Editing a nanobody against the bacterial UPF0225 protein E2F46_09885

Target sequence: MADTCPCGTGRGYAACCGPLHEGSPAPDAEALMRSRYSAYVLEDAAYLLRSWHASTRPADLSFDEPPARKPAWLKLEVKSHAATGEDTAEVIFVARYRIGGGSVVRMREHSRFVREGGRWFYLDAVVD

Starting nanobody (VHH) sequence: EVQLVESGGGLVQAGGSLRLSCVASGITISGYYMAWYRQPPGNERDWVATIRGENTEYADSVKGRFTVSRDNAKNTLYLQMNSLEPEDTATYYCWDLNLRIWGQGTLVTVSS

The two are predicted to dock like this:
Amino acid sequence: MADTCPCGTGRGYAACCGPLHEGSPAPDAEALMRSRYSAYVLEDAAYLLRSWHASTRPADLSFDEPPARKPAWLKLEVKSHAATGEDTAEVIFVARYRIGGGSVVRMREHSRFVREGGRWFYLDAVVD
Amino acid sequence: EVQLVESGGGLVQAGGSLRLSCVASGITISGYYMAWYRQPPGNERDWVATIRGENTEYADSVKGRFTVSRDNAKNTLYLQMNSLEPEDTATYYCWDLNLRIWGQGTLVTVSS
Repeated sequence: MADTCPCGTGRGYAACCGPLHEGSPAPDAEALMRSRYSAYVLEDAAYLLRSWHASTRPADLSFDEPPARKPAWLKLEVKSHAATGEDTAEVIFVARYRIGGGSVVRMREHSRFVREGGRWFYLDAVVD
Repeated sequence: EVQLVESGGGLVQAGGSLRLSCVASGITISGYYMAWYRQPPGNERDWVATIRGENTEYADSVKGRFTVSRDNAKNTLYLQMNSLEPEDTATYYCWDLNLRIWGQGTLVTVSS
């Protein structure tokens, strides 16, 4: 049974974010952002680190917070995706999640991306 | 290198107060979802308080005694701890959901 991709395109994982997690380059910054969202859902620290630009990358990532405090990711909505240069782009998205039996949290992020060597990388979030 | 560094721990008598700080370095963080956890000696890490955007949430055991706050200009998360009790003794950790990193911890010891 094919699993629906966590990023919410409606496609199966193997036809959406799966190839990117296995090493294929993302075709654009939105695809990279969606693949990173899926990696957060799947707790794929290795993918998150290798898709993160070295200048802003943390040394390590952790998914060892108590199970009761882990986010249940509910929905991803991409609000805008724009090239800002030949090898730079920005994505604004909203993620919705819940922790425990709590209220749904709406998290908006304005993310920047750079392309190097034919591959897109997450750079950072814009503070606005 | 991106990291979180906690400070402000120490030895304090029951009923006392401490303010913990967590400074982010190596990046200006969005800091949308940050939290404090604590690990009592010989026990698992327990959630203490969360700040997300302008909303805060607290574990029942610390409500009314602890206050989490943030100074975005200083990339700093704070935990004000009042009316400390011996059961508050623990190593306190800062956590950032987006970065998925912990700080190294700061020890708080509350003597009776």

Residues are numbered sequentially along each chain, without an antibody numbering scheme. Every structure and outcome here is a computed prediction, and no binding has been measured.

The site on the target includes a long loop that runs through Pro58, Ser62 and Glu65 toward Pro71, helical residues Tyr40 and Arg69, and strand residues such as Tyr97 and Met107. The nanobody's CDR3 lies along the loop and reaches Tyr40, CDR1 meets the strands, and CDR2 and the framework surround Arg69. Each mutant is compared with the parent, meaning the best design so far.

The first mutant carries L99Q in CDR3, where Leu99 rests against the target's Trp52. The prediction is essentially unchanged, and the parent stays. Gln99 only grazes the target's Pro58, and the nanobody docks differently, so the tie does not show that glutamine can do leucine's job in the original arrangement.

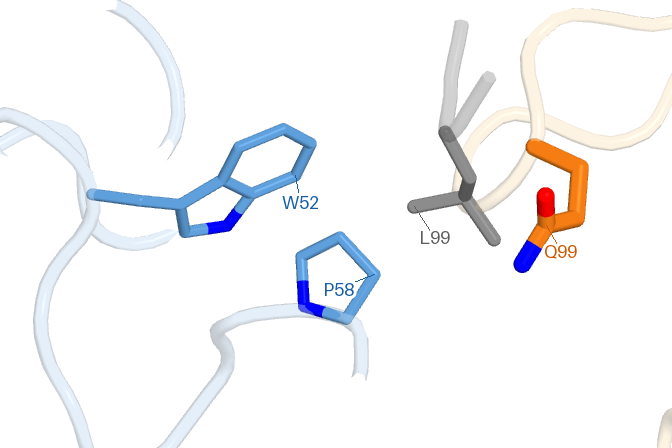
Close-up of L99Q with the old side chain in gray, the new one in orange, and the target's Trp52 and Pro58 in blue. Here and below, any dashes link polar atoms that lie close in one sampled model; the text goes by what most predictions agree on, which may be fewer bonds.

I101W enlarges a CDR3 residue that lies against the target's Pro58. The result is a large predicted loss, and the mutant has no reliable docked position. The rigid indole may be too bulky for the space beside the loop.

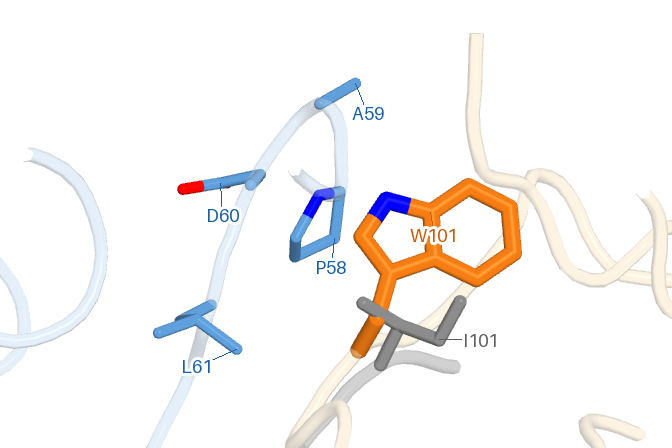
I101W is shown with the target's Pro58, Ala59, Asp60 and Leu61.

In CDR2, T50W replaces a threonine that just brushes the target's Arg69. This edit is computed to be unfavorable. Trp50 reaches the target's Ile99, but the salt bridge from the nanobody's Glu57 to Arg69 disappears. The new hydrophobic contact seems to cost more than it brings.

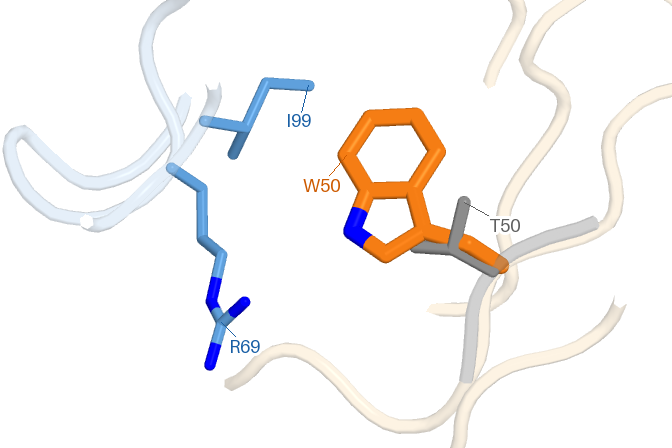
T50W is shown with the target's Arg69 and Ile99.

S30G removes a CDR1 side chain that has only marginal contact with the target's Ala125. It gives a predicted gain, and the mutant becomes the parent. Gly30 makes no lasting contact, so contacts do not explain the result. Glycine may let CDR1 adopt a more comfortable backbone shape.

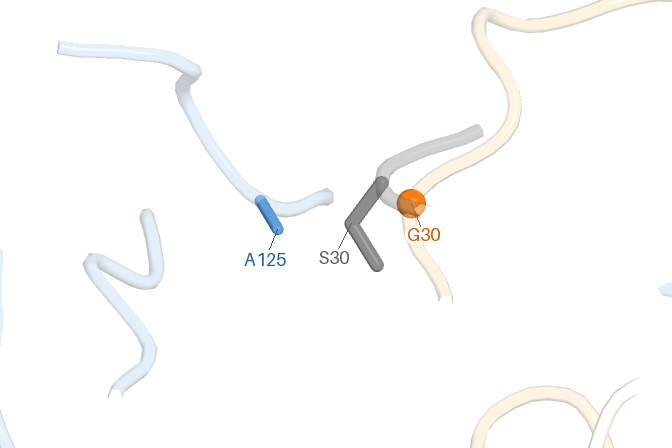
S30G is shown with the target's Ala125.

R100K changes the nanobody's most connected residue. Arg100, in CDR3, lies against the target's Tyr40, Leu61 and Phe63 and forms a salt bridge with Glu65, though it also sits near the like charge of Lys70. Both its backbone and its side chain hydrogen-bond to the backbone of Ser62. The edit is computed to be strongly unfavorable, and no dependable binding mode emerges. Lysine keeps the charge, which suggests that the flat guanidinium group, with its several hydrogen-bond donors, matters too.

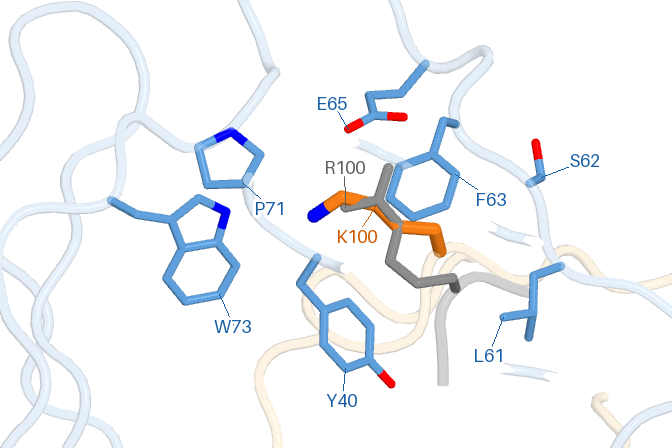
R100K is overlaid on the parent's pose, with the target's Tyr40, Leu61, Ser62, Phe63, Glu65, Pro71 and Trp73.

N98H also falls in CDR3. In the current parent, Asn98 hydrogen-bonds to the target's Glu109 and, through its backbone, to Tyr40. A gain is predicted, and the edit is carried forward. His98 keeps the backbone bond and exchanges Glu109 for the target's Tyr122. The imidazole ring may suit these aromatic surroundings better than an amide while still offering a hydrogen bond.

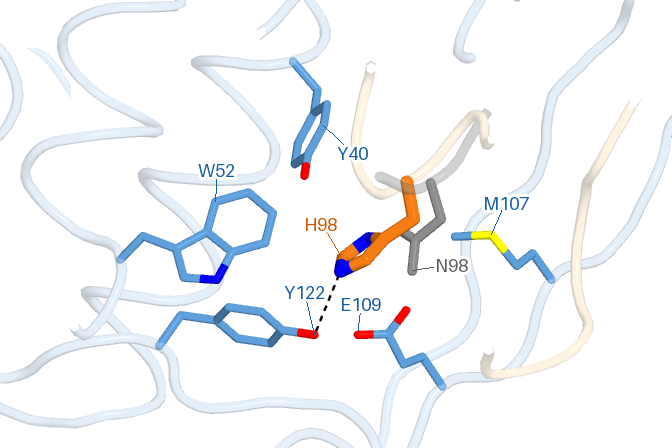
N98H is shown with the target's Tyr40, Trp52, Met107, Glu109 and Tyr122.

I29V shortens a CDR1 residue that skims the target's Val127. The change is computed to be favorable and joins S30G and N98H in the parent. Val29 has no persistent contact of its own, but the nanobody's Tyr32 now meets Val127 and its Glu1 meets the target's Ala59. The benefit is probably indirect, with a smaller side chain letting the nearby residues settle differently.

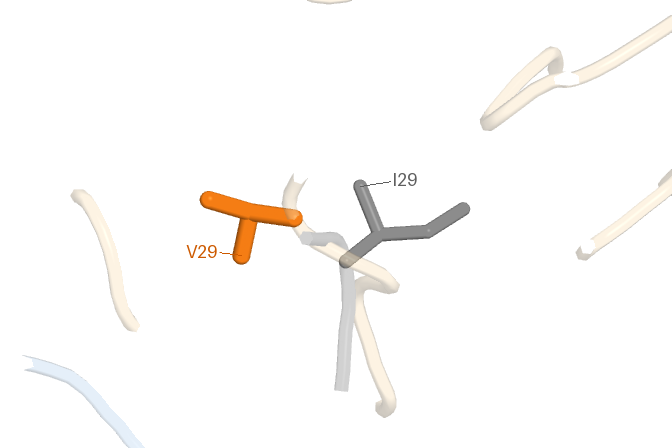
I29V is shown with no target residue near enough to be drawn.

T50R puts a long, positive side chain where threonine lightly touches the target's Arg69. A large loss is predicted, and the nanobody cannot be placed with confidence. Bulk is a likely problem, as with tryptophan, and repulsion from Arg69 may add to it.

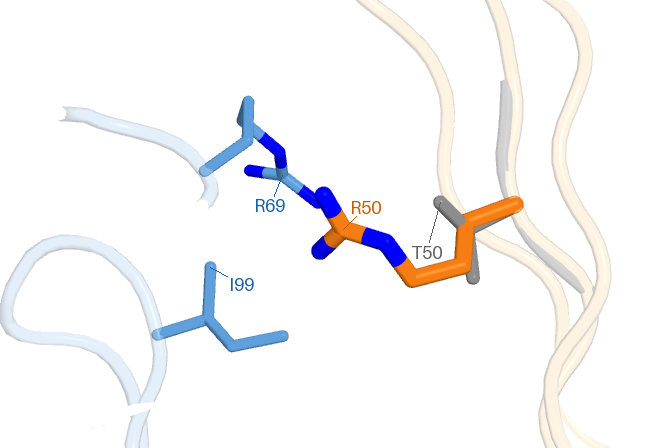
T50R is overlaid on the parent's pose, with the target's Arg69 and Ile99.

R100Y offers an aromatic ring in place of the arginine that links the target's Tyr40, Leu61, Ser62, Phe63 and Glu65. This mutant is computed to be highly unfavorable. Tyr100 lies against Tyr40, Phe63 and Pro71, but the Ser62 hydrogen bonds and the Glu65 salt bridge are gone. The nanobody shifts, parting its Glu1, Tyr37 and Trp95 from the target's Ala59, Pro66 and Ser62, respectively. Packing alone appears no more sufficient here than charge alone.

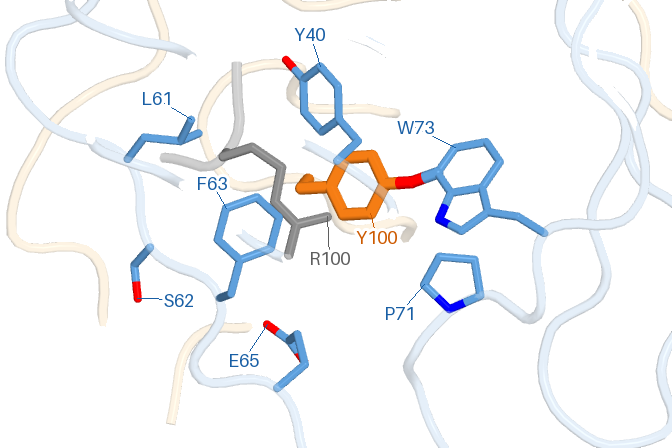
R100Y is shown with the target's Tyr40, Leu61, Ser62, Phe63, Glu65, Pro71 and Trp73.

L99P introduces proline at the CDR3 leucine that contacts the target's Trp52. The outcome is a predicted loss. Pro99 still touches Trp52, but the nanobody's His98 now merely leans on the target's Tyr40 without its backbone hydrogen bond. Arg100 also loses the target's Leu61, and Tyr32 loses Val127. Proline's restricted backbone probably pulls its neighbors out of position.

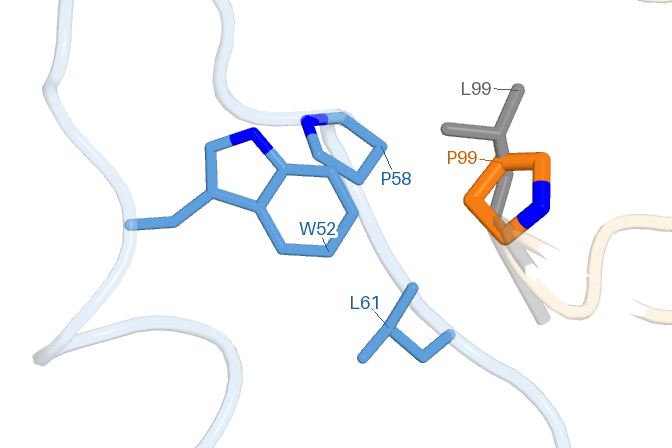
L99P is shown with the target's Trp52, Pro58 and Leu61.

The next mutant combines L99E and R100N, replacing both the leucine beside the target's Trp52 and the arginine bonded to Ser62 and Glu65. Together they bring a large predicted loss, with no trustworthy docking. Asparagine lacks arginine's reach and charge, and glutamate is a poor match for a nonpolar contact, but their separate effects cannot be told apart.

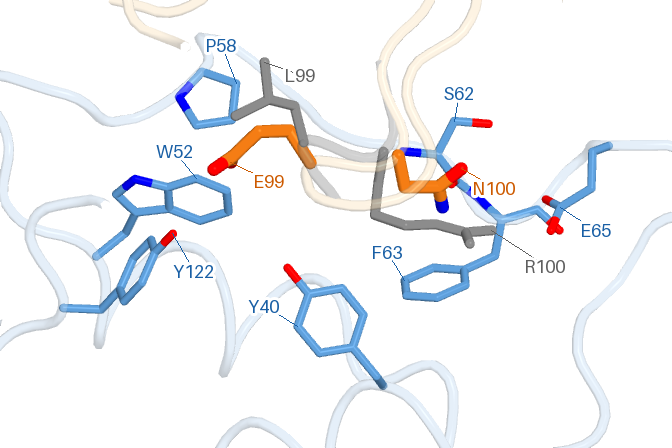
L99E and R100N are overlaid on the parent's pose, with the target's Tyr40, Trp52, Pro58, Ser62, Phe63, Glu65 and Tyr122.

L97V is paired with R100K. The nanobody's Leu97 sits against the target's Pro71 and Tyr97, while Arg100 holds the loop from Leu61 to Glu65. The pair is computed to be very unfavorable and yields no convincing complex. R100K behaved the same way alone in an earlier parent, so this mutant says little about valine.

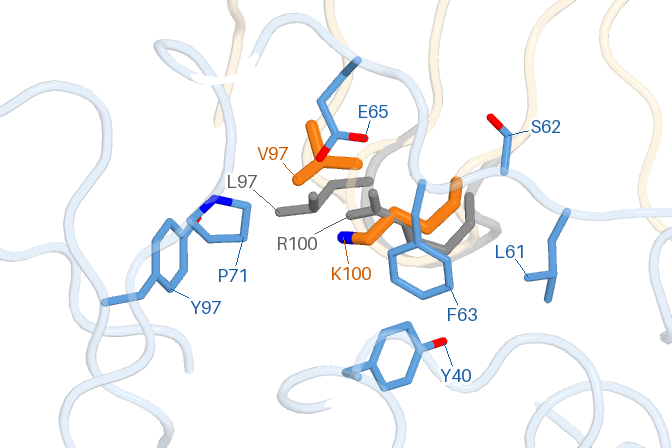
L97V and R100K are overlaid on the parent's pose, with the target's Tyr40, Leu61, Ser62, Phe63, Glu65, Pro71 and Tyr97.

L97T changes only the leucine that touches the target's Pro71 and Tyr97. The prediction is a loss. Thr97 holds neither contact, and the nanobody's Tyr32 comes away from the target's Val127. A shorter, more polar side chain seems unable to fill the space between the two rings.

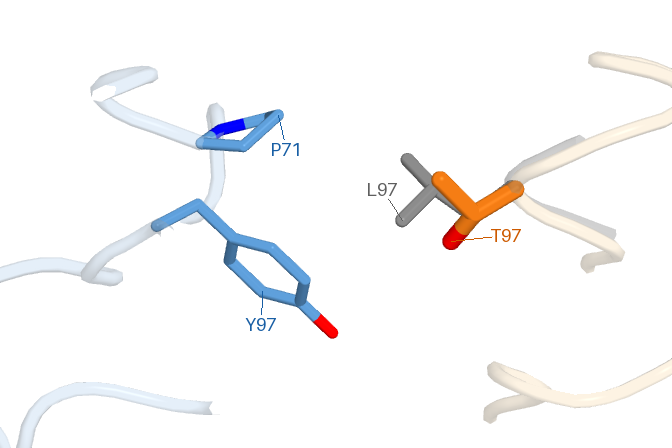
L97T is shown with the target's Pro71 and Tyr97.

W95Y and L99Y place two tyrosines in CDR3, where Trp95 rests on the target's Ser62 and Glu65 and Leu99 on Trp52. A large predicted loss follows. Tyr95 hardly reaches Glu65, while Tyr99 keeps Trp52 and both touches and hydrogen-bonds to the target's Tyr122. Elsewhere, the nanobody's Tyr37 trades Arg69 for Glu65, Tyr32 trades Val127 for a bond to the Arg108 backbone, Thr28 picks up Val127, and Glu1 leaves Ala59. The new contacts apparently fail to offset the disturbance, though neither edit can be singled out.

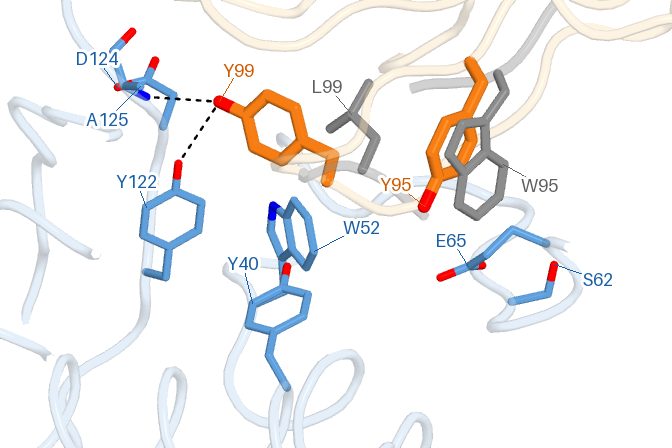
W95Y and L99Y are shown with the target's Tyr40, Trp52, Ser62, Glu65, Tyr122, Asp124 and Ala125.

T50V swaps the threonine hydroxyl at the edge of the target's Arg69 for a methyl group. It is computed to be unfavorable. Val50 touches Arg69 just as lightly, and the nanobody's Tyr32 loses the target's Val127. Since size hardly changes, all three edits at this position point to a preference for a side chain that is small, uncharged and polar.

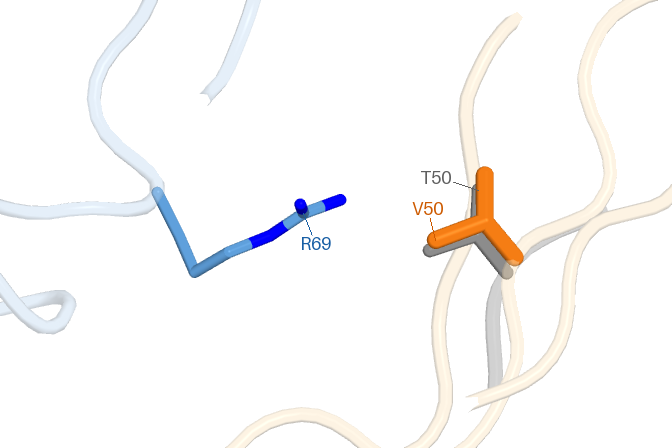
T50V is shown with the target's Arg69.

W95R with R100G replaces the tryptophan lying on the target's Ser62 and Glu65 and removes the arginine side chain that bonds to both. The predicted loss is large, and the nanobody's placement is uncertain. An arginine at 95 does not appear to substitute for the one at 100, although the two edits cannot be judged separately.

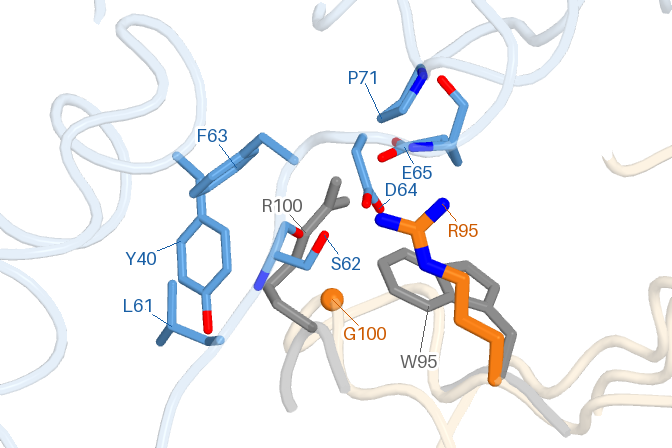
W95R and R100G are overlaid on the parent's pose, with the target's Tyr40, Leu61, Ser62, Phe63, Asp64, Glu65 and Pro71.

Y32K and Y33E give CDR1 two charged residues. In the parent, Tyr32 contacts the target's Met107, Val127 and Asp128, and Tyr33 contacts Ile99. The pair produces a predicted gain and becomes part of the parent. Lys32 lies along Met107 and Glu109 and hydrogen-bonds to the backbone of Arg108. Glu33 touches and hydrogen-bonds to the target's Tyr97, as His98 now does too, and Thr50 gains a hydrogen bond to Arg69. Flexible polar side chains may fit these strands better than two rings, but the credit belongs to the pair.

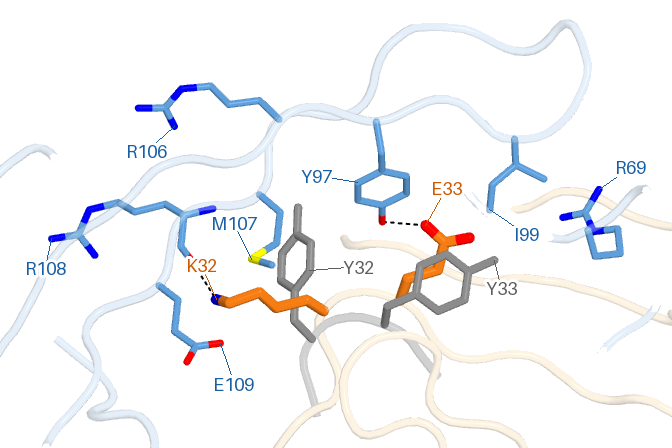
Y32K and Y33E are shown with the target's Arg69, Tyr97, Ile99, Arg106, Met107, Arg108 and Glu109.

L99R places a positive charge at the leucine next to the target's Trp52. This edit is computed to be strongly unfavorable. Yet Arg99 keeps Trp52, forms a salt bridge with the target's Glu109 and hydrogen-bonds to Tyr122, so the contacts do not account for the result. The cost of partly burying a long, charged side chain is one possibility.

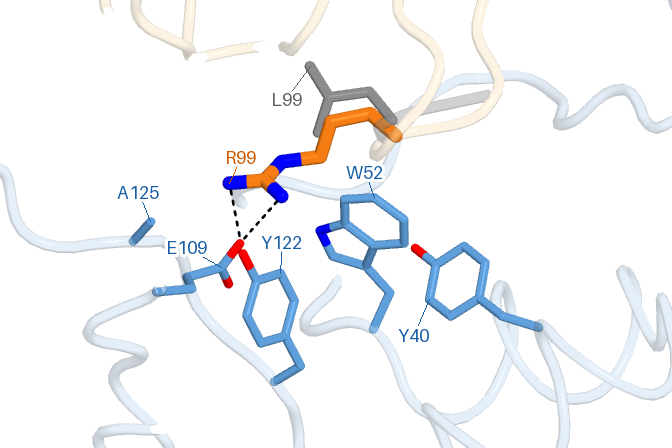
L99R is shown with the target's Tyr40, Trp52, Glu109, Tyr122 and Ala125.

The best design overall carries I29V, S30G, Y32K, Y33E and N98H. It shows a large predicted gain over the start, and its interface is modelled with confidence.

Final sequence: EVQLVESGGGLVQAGGSLRLSCVASGITVGGKEMAWYRQPPGNERDWVATIRGENTEYADSVKGRFTVSRDNAKNTLYLQMNSLEPEDTATYYCWDLHLRIWGQGTLVTVSS

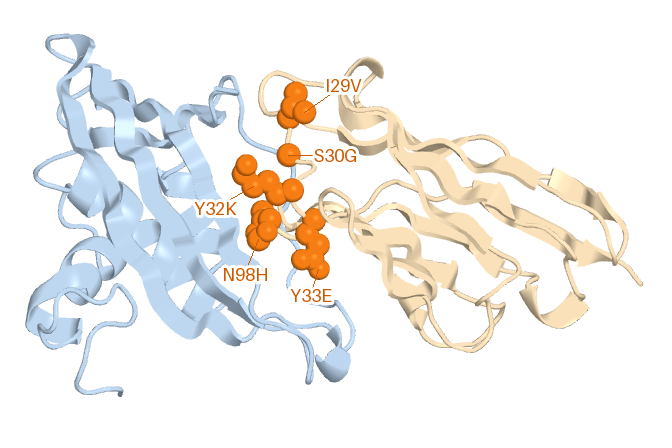
The final complex is shown with the target in pale blue, the nanobody in pale orange, and side chains that differ from the start as orange spheres.

For this target, the predictions favor a CDR3 built around Arg100, which combines packing against the target's Tyr40 and Phe63 with hydrogen bonds to Ser62 and a salt bridge to Glu65. Around it they favor medium-sized hydrophobic residues: Leu97 against the target's Pro71 and Tyr97, Leu99 against Trp52, and Ile101 against Pro58. Position 98 does better with histidine, which keeps the backbone bond to Tyr40. The nanobody's Trp95 and Trp102 also cover the loop, though Trp95 was changed only in pairs and Trp102 never.

In CDR1, the predictions favor smaller residues at 29 and 30, and Lys32 together with Glu33 for hydrogen bonding to the target's strands. Near the target's Arg69, they favor keeping the small, polar Thr50 and the Glu57 salt bridge. They argue against replacing Arg100, even with lysine, and against tryptophan at 101, threonine at 97, proline or arginine at 99, and bulk, positive charge or a purely nonpolar side chain at 50. An added contact is no guarantee of a predicted gain, particularly when it displaces an existing one.